Side-chain replacements in a minibinder designed against universal stress protein UspA

Target, UspA from Lentilactobacillus: MFDFNYSNVVVGVDGSKASDRAFKKAMIIAEHNQARLAVIAVINDRDVLGVNKGASIGFGAVNPTAVENLKVQIQSMVSNYVEIAKDRGLNAVGAIDYGDPREILTSTALSDYHADALVVGATGAGIVSRLTMGSTAAYVVTHSPVDVFVVRTDQKL

Starting minibinder, 74 residues: MSEEERERIMKELEEEAKEFLKELGVEDKDIVGEAEFEEEDDDIIPKVRFILNGKERELLVEADGTFLLRKKPR

The site centred on a target strand running from Asp147 to Val151. The binder's fourth strand lay alongside it, with backbone hydrogen bonds from binder Phe67 and Leu69 to target Val150 and Val148. The binder's first helix met target Thr132, Met133, Val141 and Arg152, while its sheet met target Phe2, Phe4, Lys25 and Phe149.

All structures and effects described here were computed, not measured. Each variant was made from, and compared with, the best design up to that point, called the template.

(1) Serine in place of binder Leu24, together with glutamate in place of Lys71, left the ranking essentially unchanged. Leu24, in the first helix, had rested against target Met133 and Val141; serine reached Ala138 and Val141. Glu71, on the fourth strand, only grazed target Asp147 and lost the lysine's contacts along Ser144 to Val146. New contacts from binder Phe20 to target Val150 and from binder Thr66 to target Val151 may have compensated. Neither replacement was kept.

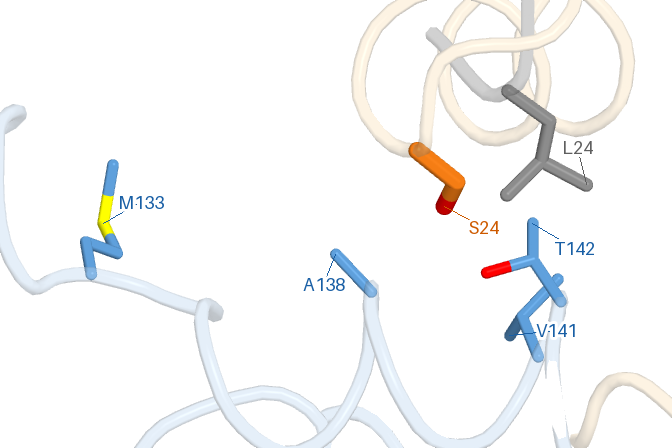
Serine in place of binder Leu24 near target Met133, Ala138 and Val141, with the old side chain gray, the new one orange and target residues blue. Here and below, any dashes link polar atoms that lie close in one sampled model; the text counts only contacts that most of the models share.

(2) With phenylalanine in place of binder Leu60 and glycine in place of Lys72, the variant ranked higher. Leu60, on the third strand, had touched target Phe2, and the larger ring reached Phe4 as well. Loop position 72 made no lasting contact in either form, while binder Arg70 gained a salt bridge to target Asp147. Fuller aromatic packing is a plausible cause, although the replacements were not tested separately. Both entered the template.

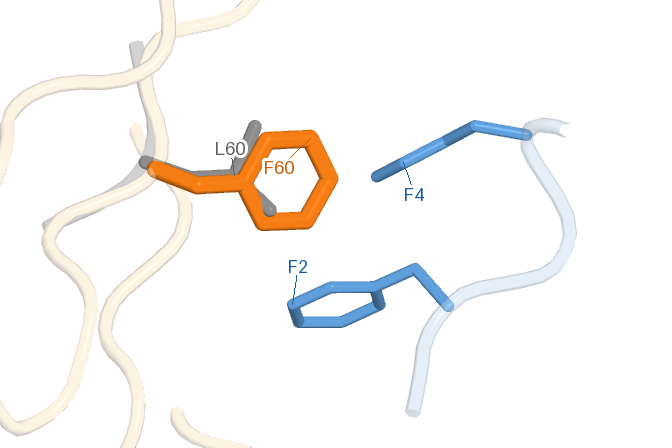
Phenylalanine in place of binder Leu60, with target Phe2 and Phe4.

(3) Asparagine in place of binder Arg70 had a large negative predicted effect. From the fourth strand, arginine had lain against target Phe4 and formed a salt bridge with Asp147. The short, neutral asparagine only brushed Asp147, suggesting that reach, positive charge or both mattered here. Arg70 was retained.

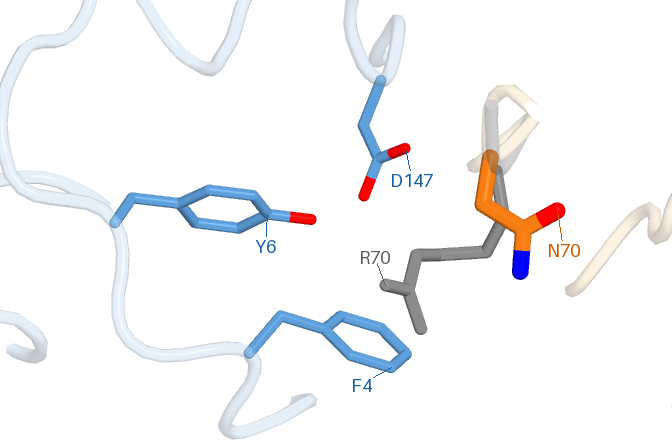
Asparagine in place of binder Arg70, with target Phe4, Tyr6 and Asp147.

(4) Serine in place of binder Leu52, on the second strand, ranked lower. Leucine had made only marginal contact with target Thr142, and serine made none that persisted. So small a loss hardly explains the result; the leucine may also have supported the binder's own fold. The template was unchanged.

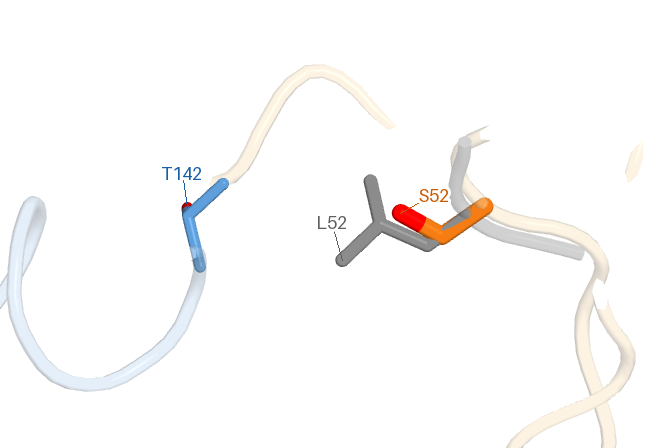
Serine in place of binder Leu52, with target Thr142.

(5) A variant with isoleucine in place of binder Gly65 and threonine in place of Arg74 ranked far lower. Gly65, at the start of the fourth strand, had made a backbone hydrogen bond to target Arg152. Isoleucine lost it and leaned on target Thr153 and Leu157, and binder Glu62 left target Phe149. Position 74 had no stable contact in the template or the variant. A branched side chain may have distorted a turn suited to glycine, though this replacement was not isolated. Both were discarded.

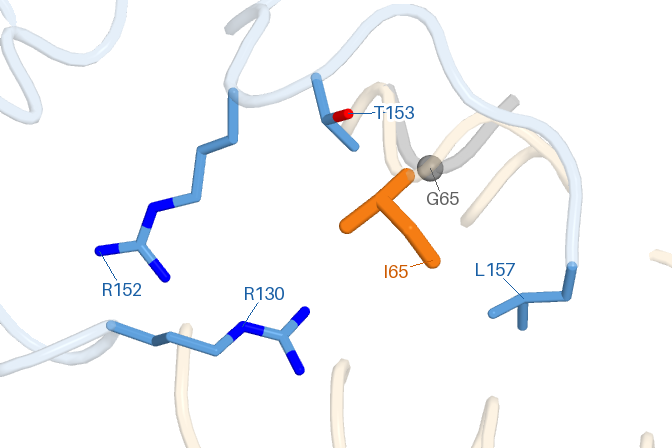
Isoleucine in place of binder Gly65, with target Arg152, Thr153 and Leu157.

(6) The predicted effect of glutamine in place of binder Glu62 was neutral. On the third strand, glutamate had formed a salt bridge with target Lys25 and rested against Phe149. The similarly shaped amide still met Phe149 and hydrogen-bonded to Lys25, so a full negative charge appeared dispensable. The template kept glutamate.

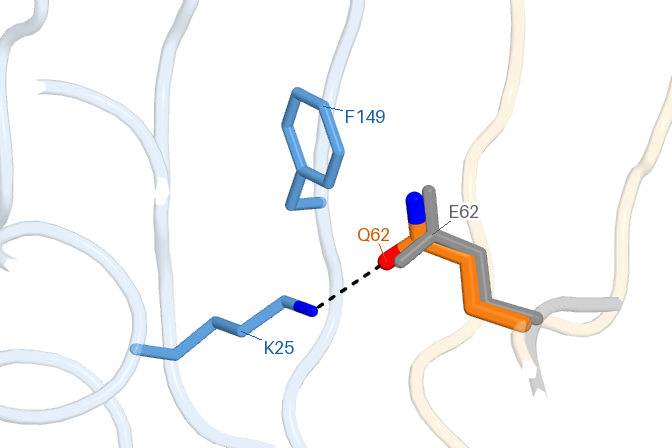
Glutamine in place of binder Glu62, with target Lys25 and Phe149.

(7) Phenylalanine in place of binder Leu24 lowered the ranking. The ring preserved the leucine's contacts with target Met133 and Val141 and added Thr142. Since serine had been tolerated here in variant 1, albeit with a second replacement, this helix position may accept a smaller side chain more readily than a bulkier one. Leucine stayed.

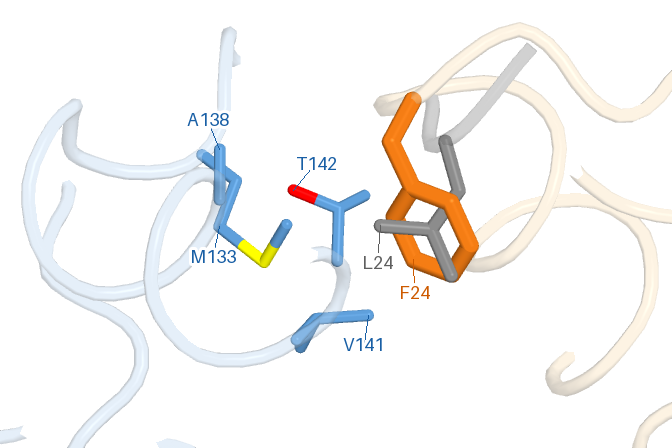
Phenylalanine in place of binder Leu24, with target Met133, Val141 and Thr142.

(8) For tyrosine in place of binder Phe20, in the first helix, the predicted effect was negative. Both rings lay against target Met133, so the contacts did not account for the difference. One possibility is that the added hydroxyl was poorly accommodated in largely nonpolar surroundings. The replacement was dropped.

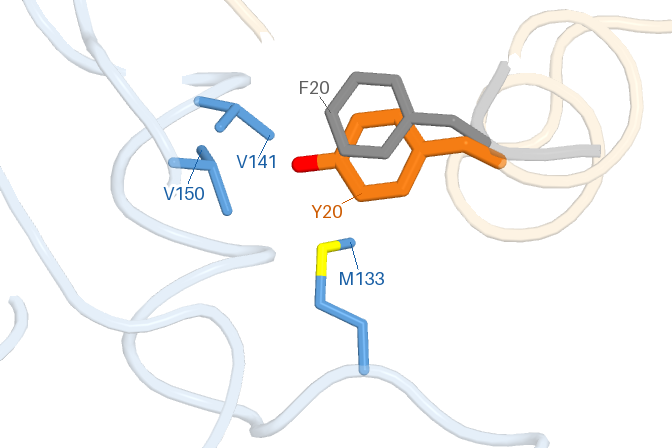
Tyrosine in place of binder Phe20, with target Met133, Val141 and Val150.

(9) Lysine in place of binder Glu38, on the first strand, ranked below the template. Glutamate had only skimmed target Phe2, whereas lysine settled against it, but binder Glu62 lost its contact with target Phe149. The charge reversal may have disturbed the neighbouring interface enough to outweigh the closer approach to Phe2. Lysine was not adopted.

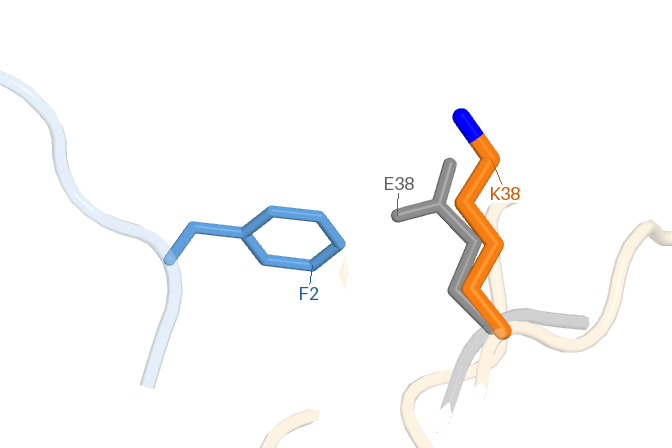
Lysine in place of binder Glu38, with target Phe2.

(10) Histidine in place of binder Arg70 had a negative predicted effect. The ring still touched target Phe4 and Asp147, but a hydrogen bond replaced the salt bridge, and binder Lys71 gained a hydrogen bond to the backbone of target Pro145. The smaller penalty than with asparagine was consistent with histidine preserving the packing while lacking a dependable positive charge. Arginine remained.

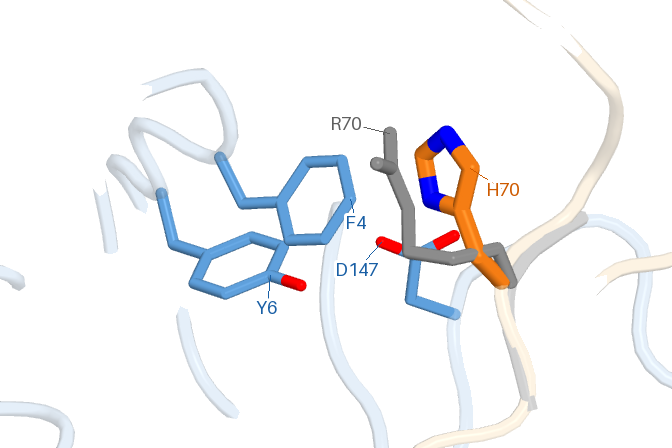
Histidine in place of binder Arg70, with target Phe4, Tyr6 and Asp147.

(11) With histidine in place of binder Asp64, the design ranked lower. Aspartate, in the loop before the fourth strand, had formed a salt bridge with target Lys25. Histidine made only glancing contact with target Gln155 and Leu157, and the lost charge pair was the likely cost. Asp64 was kept.

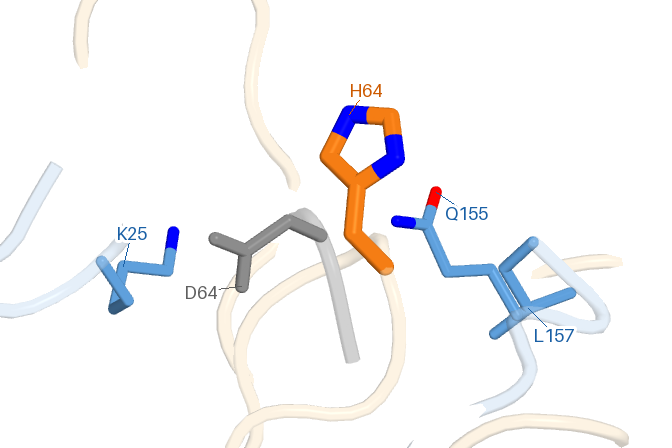
Histidine in place of binder Asp64, with target Lys25, Gln155 and Leu157.

(12) Threonine in place of binder Leu68 produced a strongly negative predicted effect. Leucine, midway along the fourth strand, had nestled against target Phe4 and Phe149; threonine touched Phe2 and Phe149 instead. Binder Glu62 also lost target Phe149, and binder Gly65 lost its hydrogen bond to target Arg152. The smaller, more polar side chain probably filled this aromatic patch poorly, unsettling its neighbours. The variant was set aside.

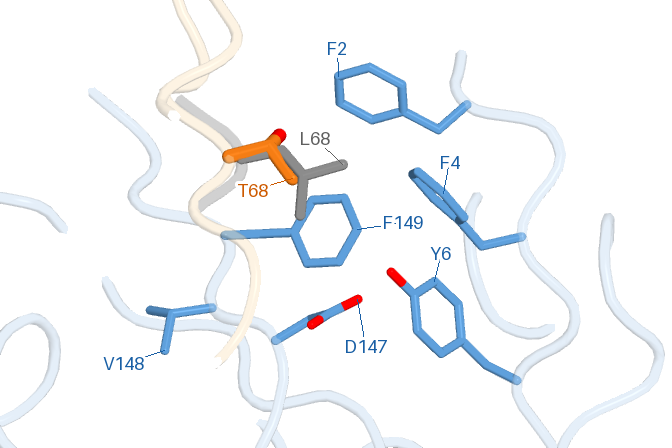
Threonine in place of binder Leu68, with target Phe2, Phe4 and Phe149.

(13) Glutamine in place of binder Arg74, the last residue of the chain, ranked level with the template. Arginine had paired with target Asp147 in the starting design, but neither it nor glutamine now held a lasting contact. This tolerance suggested that the drop in variant 5 came mainly from Ile65, although threonine was never tested alone. Arg74 stayed.

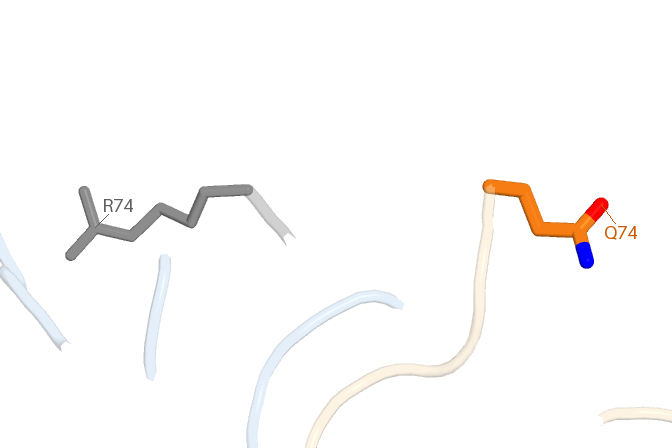
Glutamine in place of binder Arg74, with the old binder laid onto the new pose and no target residue near enough to be drawn.

(14) The predicted effect of valine in place of binder Leu69 was positive. Both residues touched target Val141 and made the backbone hydrogen bond to Val148. Elsewhere, binder Arg57 gained a hydrogen bond to the backbone of target Thr142, and binder Lys71 lost contact with target Val146. The unchanged local contacts gave no explanation, but valine's preference for strand geometry may have steadied the pairing. Val69 joined the template.

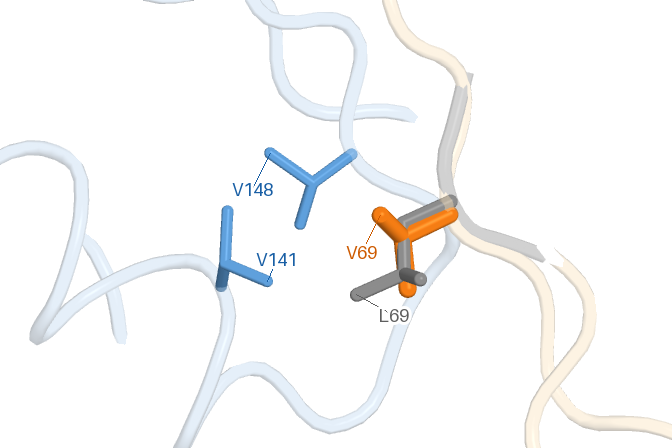
Valine in place of binder Leu69, with target Val141 and Val148.

(15) Serine in place of binder Asn53 made no appreciable difference to the ranking. Both small polar residues sat in a loop at the fringe of target Thr142. Binder Lys71 picked up contacts with target Ser144 and Val146 and a hydrogen bond to the Val141 backbone, without evident benefit. Asparagine was retained.

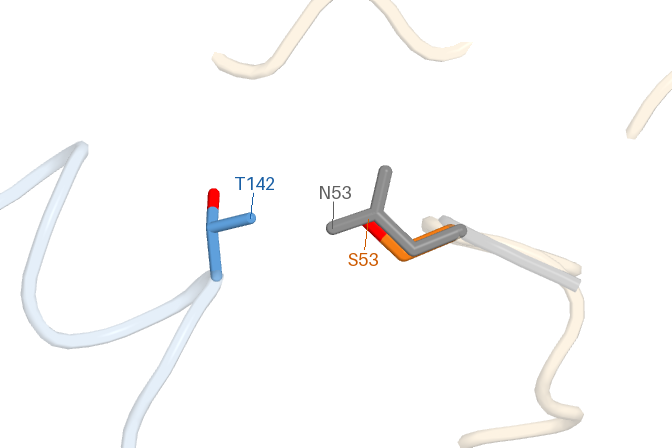
Serine in place of binder Asn53, with target Thr142.

(16) Arginine in place of binder Glu62 ranked far below the template. It gave up target Lys25 and Phe149 for Met1 and Phe2. Although binder Gly65 gained a backbone-to-backbone hydrogen bond with target Arg152, binder Phe60 lost target Phe4 and binder Thr66 lost target Lys25. Because neutral glutamine had been tolerated, repulsion from Lys25 or excess length seemed a likelier cause than removal of the acid. Glu62 remained.

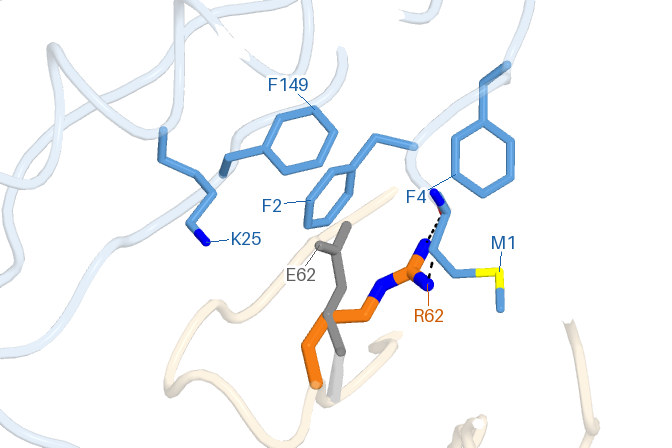
Arginine in place of binder Glu62, with target Met1, Phe2, Lys25 and Phe149.

(17) Methionine in place of binder Phe67 had a negligible predicted effect. The backbone hydrogen bond to target Val150 survived, while the ring's contact with target Arg152 disappeared and binder Glu40 came to touch target Phe2. This strand position may have contributed mainly through its backbone. The template kept phenylalanine.

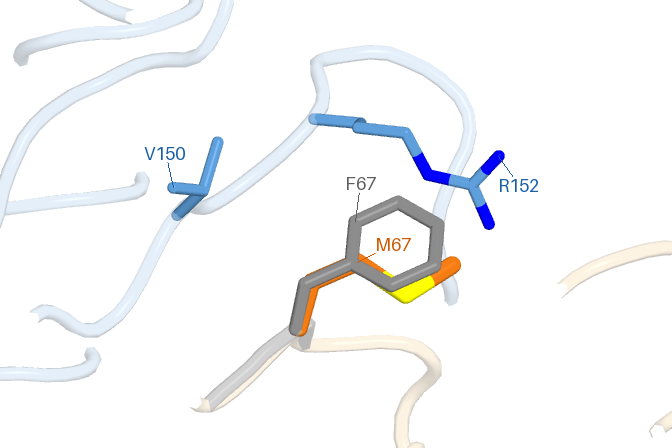
Methionine in place of binder Phe67, with target Val150 and Arg152.

(18) Phenylalanine in place of binder Glu38 ranked higher. Glutamate had no persistent target contact in this template, whereas the ring lay against target Phe2; binder Asp64 lost a backbone hydrogen bond to target Gln155. Lysine at position 38 had also reached Phe2 yet ranked lower, so the gain probably reflected an uncharged, aromatic partner more than contact alone. Phe38 was carried forward.

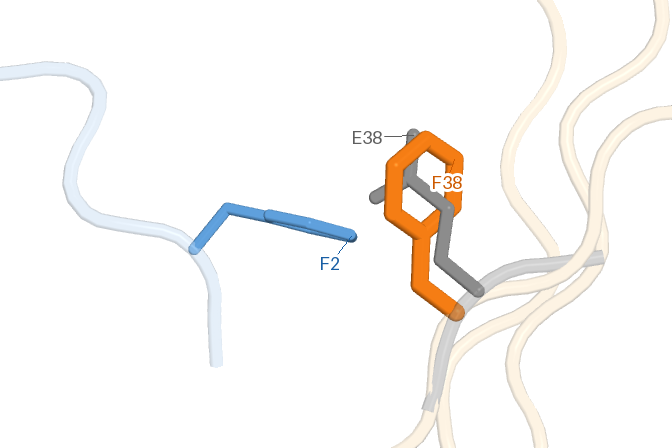
Phenylalanine in place of binder Glu38, with target Phe2.

The best design overall was variant 18, which carried Phe38, Phe60, Val69 and Gly72. It ranked far higher than the starting design, and its interface was predicted with confidence.

Final minibinder: MSEEERERIMKELEEEAKEFLKELGVEDKDIVGEAEFFEEDDDIIPKVRFILNGKERELFVEADGTFLVRKGPR

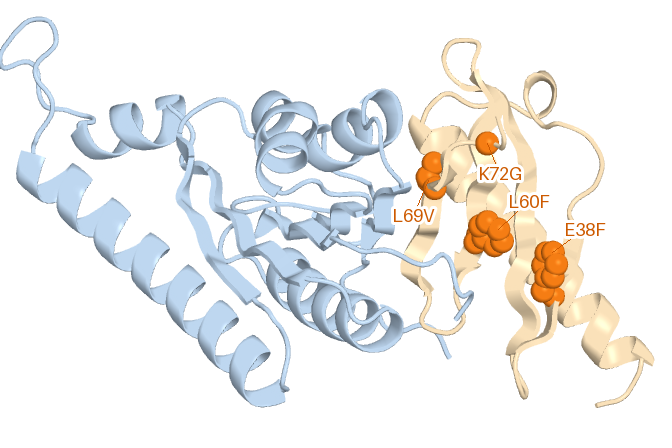
The final complex, with the target pale blue, the binder pale orange and side chains that differ from the start shown as orange spheres.

Taken together, the predictions favored a binder strand paired with target Val148 and Val150 through the backbones of positions 69 and 67, with valine preferred to leucine at 69. They also favored large nonpolar side chains against target Phe2, Phe4 and Phe149: leucine at binder position 68, phenylalanine at 38 and probably phenylalanine at 60. Around that patch, the preferred residues were arginine at 70 facing target Asp147, and aspartate at 64 with glutamate or glutamine at 62 facing target Lys25. Near target Met133, Val141 and Thr142, the binder fared well with Phe20, Leu24 and Leu52, whereas positions 53, 67 and 74 tolerated the conservative or polar replacements tried singly.

The computed rankings argued most strongly against asparagine at 70, threonine at 68, arginine at 62 and, by inference, isoleucine at 65. Histidine at 64 or 70, lysine at 38, serine at 52, tyrosine at 20 and phenylalanine at 24 were also disfavored. Added contact helped only in some cases, apparently where the new side chain suited the size and polarity of the target surface it met.